# A nanobody against a lipoyl-binding domain

A methionine lies at the heart of this site, with phenylalanines on either side and an aspartate-bearing loop nearby. The target is a lipoyl-binding domain-containing protein from Leptospiraceae, and the binder is a nanobody. Every structure here, like every gain, loss or tie, is a computed estimate rather than a measurement.

Target sequence: MKPKSGIFELITPDLGDTDKIELVHWNSKLGDSVSPGQEILELVTDKACFPMESPVKGKLTQIIKEKGSIVRKGDVLGILELFESE

Starting nanobody: QVQLQESGGGLVQAGGSLKLSCTASGLNISYYNLGWFRQIARKKREFVASINYNGSTTNYLDSVKGRFIISRDDAKNTLYLQMNSLKPEDTAVYYCAAGWGFSARGSYLGYQYWGQGTQVTVSS

Co-folded model of the target and the binder:
Amino acid sequence: MKPKSGIFELITPDLGDTDKIELVHWNSKLGDSVSPGQEILELVTDKACFPMESPVKGKLTQIIKEKGSIVRKGDVLGILELFESE
Amino acid sequence: QVQLQESGGGLVQAGGSLKLSCTASGLNISYYNLGWFRQIARKKREFVASINYNGSTTNYLDSVKGRFIISRDDAKNTLYLQMNSLKPEDTAVYYCAAGWGFSARGSYLGYQYWGQGTQVTVSS
């Protein structure tokens, strides 16, 4: 059973053997529309930069971890509201 | 609560086939890149196959290419791995995984949800 459409939580993925992940940039602002494949934020570790692409068509309605935040896998970075209307 | 649950593992003779399934609950797989990994005791998980969120790109470990087929059925919220021409070296615990936003070829990076694993044992 699928959950009802509405929001998508942008959850920090596993980025390898590192304790320090920095959210260095949001490519979208609050209220911006995003499309699948569009880069919406960047995470950086001591090993690499990870440009993160939206999987959905939606709107960035919350930023939970701001630019410069140190984050851990499983942290919610922000919330997209899905555009797949009723 | 998100859960990925593998099924379809078991004991099979070399040259045989198995089909693994991974059913998600609490998560709509249509938004996620999906992957299969395997692990032999005391070793790191090894990438086996991946399929991106819209199904347009698949990747395979070289040693399984042509024998294994990854597929997804988003309507059933289920990921599959068809394993043909099985060899004893394919013996492992197989895990499914789901991740958004980033896809690294041949790597576990970018996945945030993992299944519990299903044992595949290939006898000679």

Numbering runs sequentially along each chain, with no antibody scheme. All substitutions are in the binder, and each mutant is built from and compared with the working design, the best so far.

## CDR3 and its CDR1 neighbours

The first mutant has valine in place of Tyr32, which packs on target Phe8, and asparagine in place of Gly110, whose backbone hydrogen-bonds to that of target Asp14. Is it predicted to outperform the starting design? No, it underperforms. No reliable pose emerges; losing a ring or a flexible glycine could each be responsible.

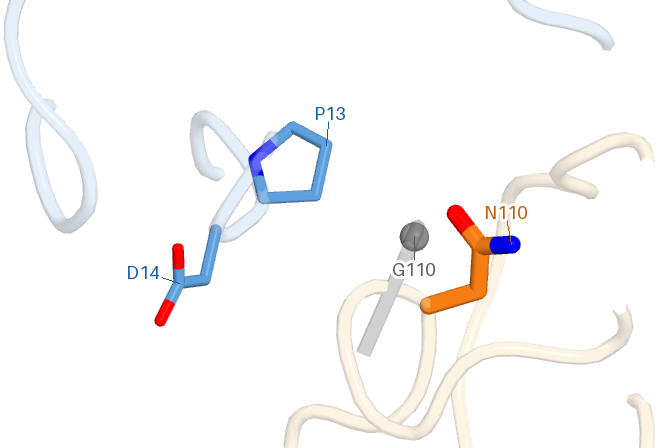
Asparagine (new, orange) in place of Gly110 (old, gray), beside target Pro13 and Asp14 (blue). Dashes in these pictures mark polar contacts in a single prediction; the text counts only contacts that most of the models share.

Next, valine replaces Gly101, backbone-bonded to target Glu53; alanine replaces Phe102, which rests on target Phe50 and Met52; and phenylalanine replaces Tyr113, which grazes target Ile11. Is predicted binding up, down or flat? Down. The pose is uncertain. Valine may strain the backbone, while alanine offers little hydrophobic cover.

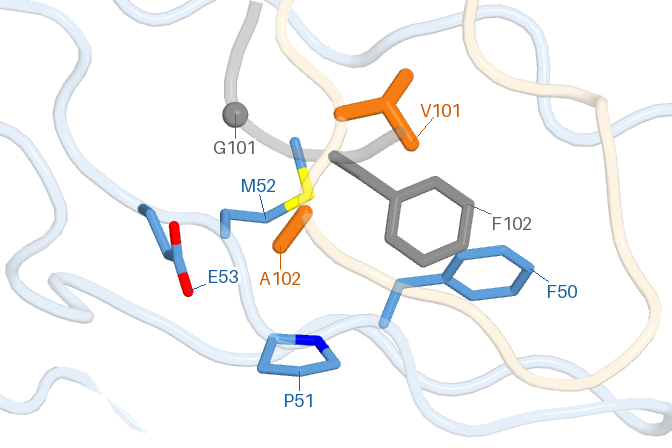
Alanine in place of Phe102 and valine in place of Gly101, with target Phe50, Met52 and Glu53.

Now put leucine in place of Phe102, on that same patch; arginine in place of Ser103, which has no steady contact; and methionine in place of Tyr111, backbone-bonded to target Asp14. Is this a predicted improvement? Yes, and it becomes the working design. Leu102 keeps both partners, Met111 keeps the backbone bond, and Arg103 brushes target Glu53, although Gln112 loses target Pro13. Leucine's fit or arginine's opposite charge may help, but neither is tested alone.

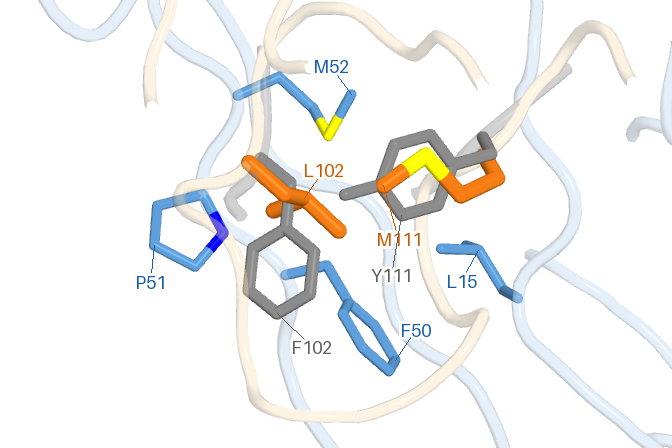
Leucine in place of Phe102 and methionine in place of Tyr111, with target Leu15, Phe50 and Met52.

Take threonine in place of Asn28, which lacks steady contacts; leucine in place of Arg105, which skims target Phe50; and tyrosine in place of the backbone-bonded Met111. Which way does computed binding move? Sharply down. There is no dependable pose, and the modest original contacts do not explain so large a fall.

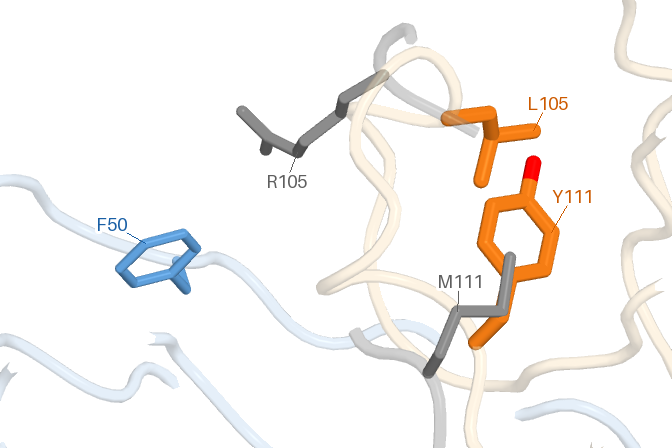
Tyrosine in place of Met111 and leucine in place of Arg105, with target Phe50.

Does histidine in place of Tyr32, against target Phe8, together with alanine in place of Leu102, on target Phe50 and Met52, leave predicted binding intact? No, it impairs it. His32 still meets Phe8, but Ala102 only grazes Met52. Trp100 gains target Ile40 and Glu53, and Leu109 gains Phe50, apparently without compensating.

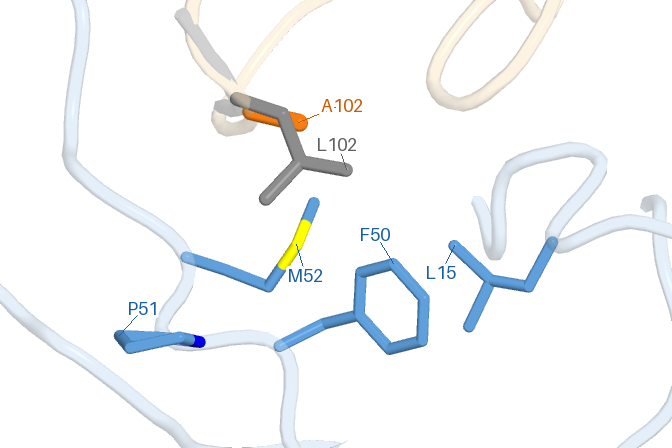
Alanine in place of Leu102, with target Leu15, Phe50 and Met52.

## The aromatic cluster around target Phe8

Tyr31 packs on target Phe8, Pro55 and Val56, Tyr32 packs on Phe8, and Leu27 has no steady partner. With tryptophan, leucine and phenylalanine in their respective places, is the mutant predicted to bind worse? Yes, much worse. It has no trustworthy pose, perhaps because three neighbouring substitutions reshape CDR1.

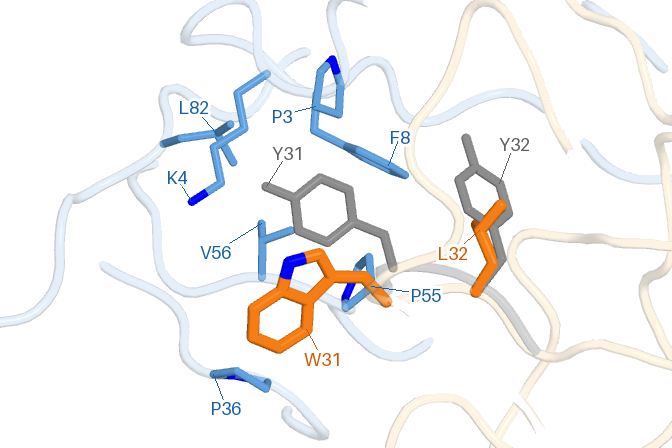
Tryptophan in place of Tyr31 and leucine in place of Tyr32, laid onto the earlier design's pose beside target Phe8, Pro55 and Val56.

Another mutant pairs tryptophan in place of that same Tyr31 with tryptophan in place of Leu102, which covers target Phe50 and Met52. Should it outperform the working design? No, it is predicted to underperform. Trp31 keeps Phe8 and Val56 but trades Pro55 for target Leu82. Trp102 adds target Pro51, and Gln112 regains Pro13. Touching more residues need not mean fitting better.

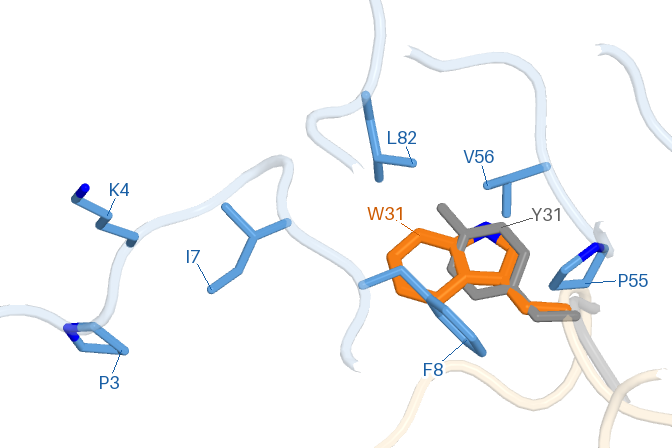
Tryptophan in place of Tyr31, with target Phe8, Pro55, Val56 and Leu82.

Trp100 packs on target Phe8, Leu10, Ile11 and Met52 and hydrogen-bonds to Ile11's backbone. With methionine in its place, and tyrosine in place of the uninvolved Asn28, is modelled binding up, down or flat? Far down, with no convincing pose. Methionine lacks tryptophan's broad ring and NH donor, making it the likelier cause.

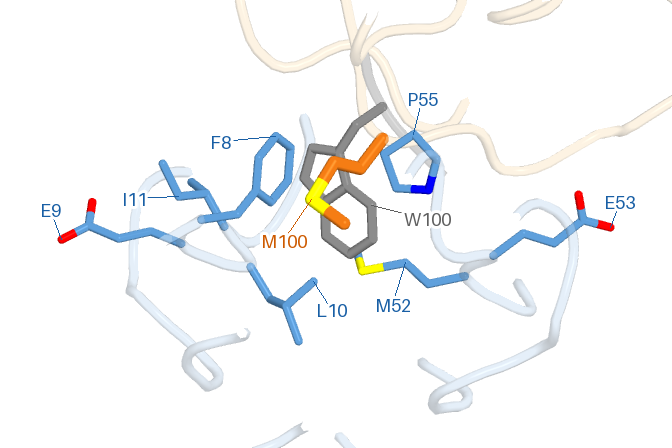
Methionine in place of Trp100, with target Phe8, Leu10, Ile11 and Met52.

## The target's Asp14 loop and the rim

Consider arginine in place of the contact-free Asn28, tryptophan in place of Leu102 on target Phe50 and Met52, and tyrosine in place of Leu109 on target Leu15. Is binding expected to improve? No, it regresses. Arg28 and Tyr109 find no steady partner, Trp102 only brushes Met52, and Tyr108 loses target Asp14 and Gly16. Trp100 and Arg103 gain target Glu53, and Gln112 bonds to Ile11's backbone, but the larger rings seem to unsettle CDR3.

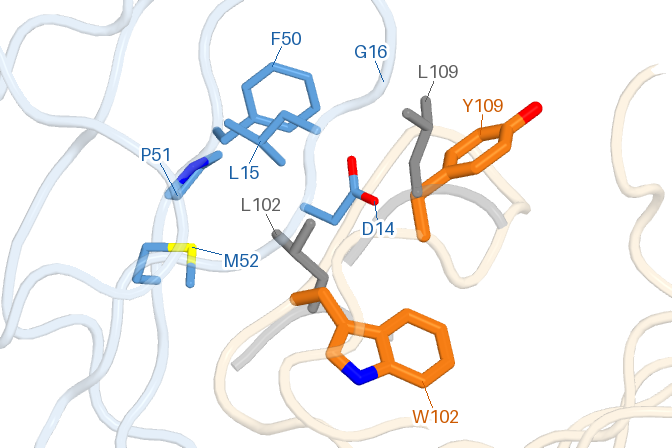
Tryptophan in place of Leu102 and tyrosine in place of Leu109, with target Leu15, Phe50 and Met52.

Here serine replaces Tyr108, which lies on target Asp14 and Gly16; leucine replaces Arg105, at the edge of target Phe50; and tyrosine replaces Met111, backbone-bonded to Asp14. Which way does predicted binding go? Steeply down, without a credible pose. The latter two substitutions also shared an earlier large fall, casting suspicion on that pair.

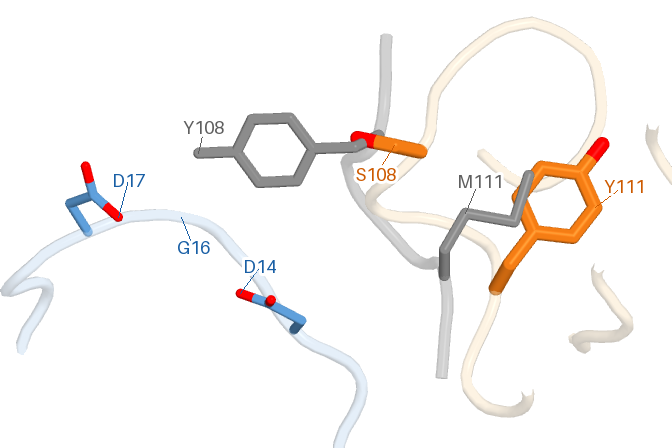
Serine in place of Tyr108 and tyrosine in place of Met111, with target Asp14, Gly16 and Asp17.

Asn28 makes no steady contact. Does threonine in its place, alone, leave computed binding intact? Yes, essentially untouched, and the working design stays. Thr28 also finds no partner, so it probably did not drive the earlier fall that included it.

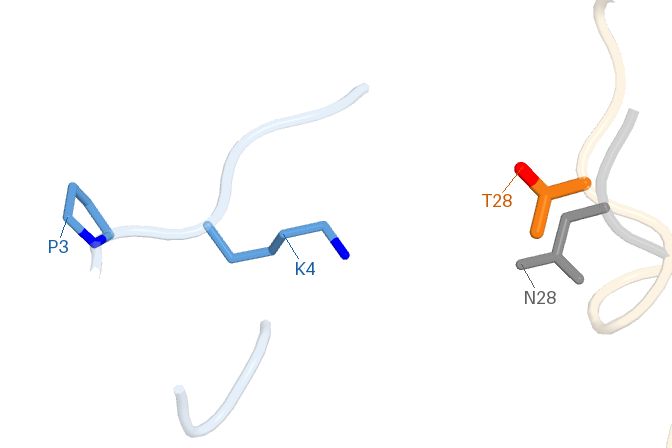
Threonine in place of Asn28, with target Pro3 and Lys4.

Try valine in place of the non-contacting Leu27, glutamate in place of Tyr32 on target Phe8, and phenylalanine in place of Tyr53 on target Pro36. Is the mutant predicted to be worse? Yes, by a wide margin. The pose is unresolved, though a charge beside Phe8's nonpolar ring is a plausible liability.

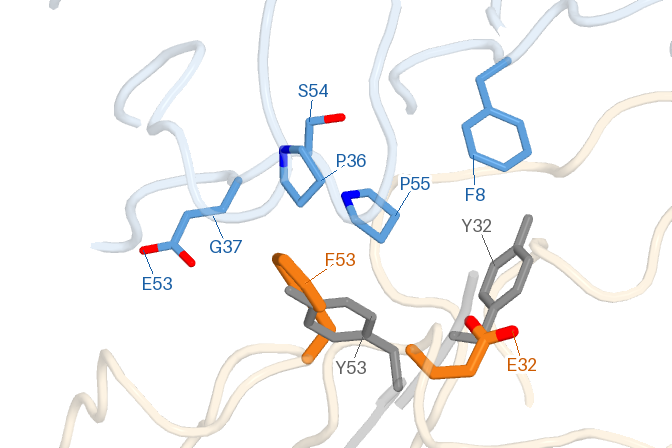
Phenylalanine in place of Tyr53 and glutamate in place of Tyr32, with target Phe8, Pro36 and Pro55.

## CDR2 and the far end of CDR3

Serine goes in place of both binder Asn52, which has no steady contact, and Tyr108, which lies on target Asp14 and Gly16. Is this mutant predicted to outperform the working design? Yes, and both substitutions carry forward. Neither serine holds a steady contact, but binder Tyr53 gains target Pro55, perhaps because CDR2 settles differently. The ring at 108 appears dispensable.

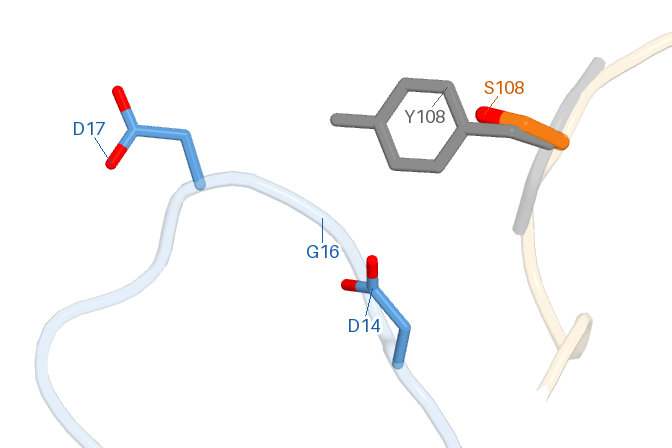
Serine in place of Tyr108, with target Asp14, Gly16 and Asp17.

Met111 now only grazes target Asp14, and binder Ser56 has no steady partner. With tyrosine and glycine in their respective places, is predicted binding up, down or flat? Down. Tyr111 makes the backbone bond to Asp14 and Gly56 stays out of contact, so the contacts do not explain the loss.

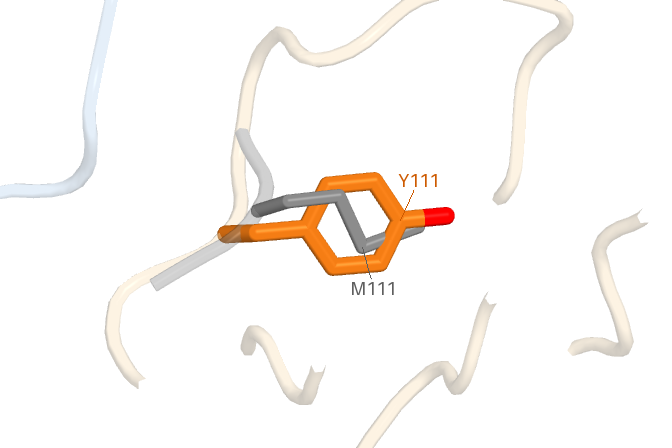
Tyrosine in place of Met111, with no target residue close enough to draw.

Next come valine in place of Tyr31, which spans target Phe8, Pro55, Val56 and Leu82; tyrosine in place of Leu102, on target Phe50 and Met52; and histidine in place of Gln112, on target Ile11. Is this a computed improvement? No, a large regression. Tyr102 and His112 keep those partners, but Val31 reaches only Val56, suggesting it is too short for this patch.

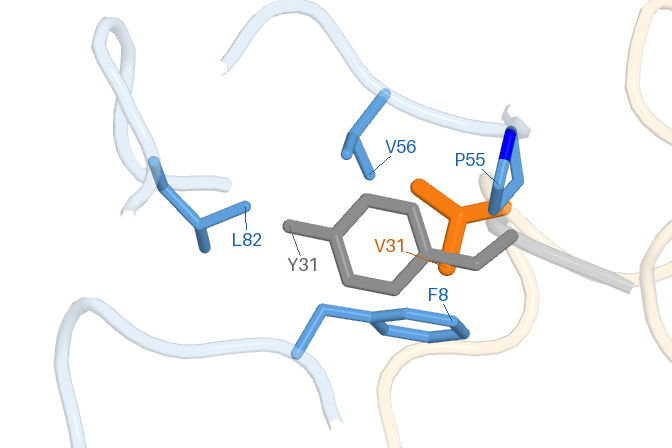
Valine in place of Tyr31, with target Phe8, Pro55, Val56 and Leu82.

Gln112 packs on target Ile11. With leucine in its place and nothing else changed, which way does predicted binding move? Up, and the mutant becomes the working design. Leu112 packs on both Ile11 and target Pro13, and Ser108 gains a hydrogen bond to target Asp14. A nonpolar side chain probably suits these nonpolar partners better than an amide does.

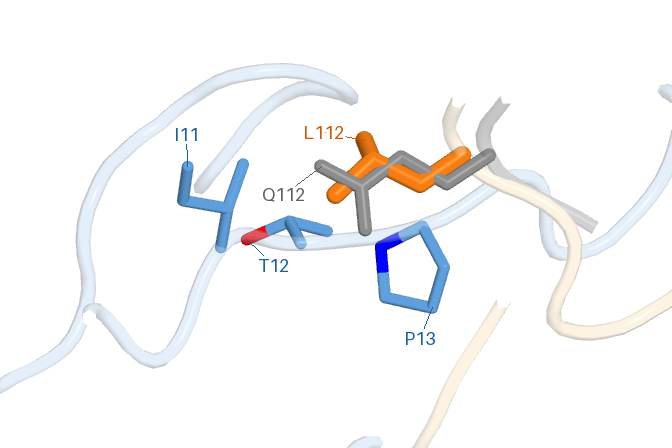
Leucine in place of Gln112, with target Ile11, Thr12 and Pro13.

## What this target wants

That last mutant is the best overall, with a confidently modelled interface and far better predicted binding than the start. It carries Ser52, Leu102, Arg103, Ser108, Met111 and Leu112.

Final nanobody: QVQLQESGGGLVQAGGSLKLSCTASGLNISYYNLGWFRQIARKKREFVASISYNGSTTNYLDSVKGRFIISRDDAKNTLYLQMNSLKPEDTAVYYCAAGWGLRARGSSLGMLYWGQGTQVTVSS

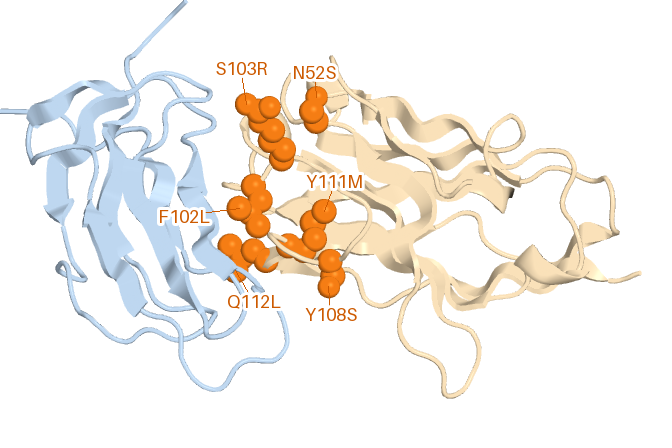
The final complex, with the target pale blue, the binder pale orange and side chains that differ from the start as orange spheres.

The predictions favor a hydrophobic core. Binder Trp100 spans target Phe8, Leu10, Ile11, Met52 and Pro55 while bonding to Ile11's backbone. Tyr31 and Tyr32 meet Phe8, and Tyr53 rests on target Pro36 and Pro55. Medium-sized nonpolar side chains complete the surface: Leu102 on target Phe50 and Met52, Leu109 on Leu15, and Leu112 on Ile11 and Pro13. Of the retained substitutions, only Leu112 is tested alone.

Around that core, the predictions favor polar partners for the target's two acids. Glu53 takes a backbone bond from Gly101 and a salt bridge from Arg103. Asp14 takes backbone bonds from Gly110 and Met111, plus a hydrogen bond from Ser108.

They disfavor replacing Trp100, Tyr31, Tyr32, Arg105 or those two glycines, putting alanine, tryptophan or tyrosine at 102, and putting tyrosine at 109 or 111. Each warning comes from mutants with several substitutions, so individual blame remains uncertain.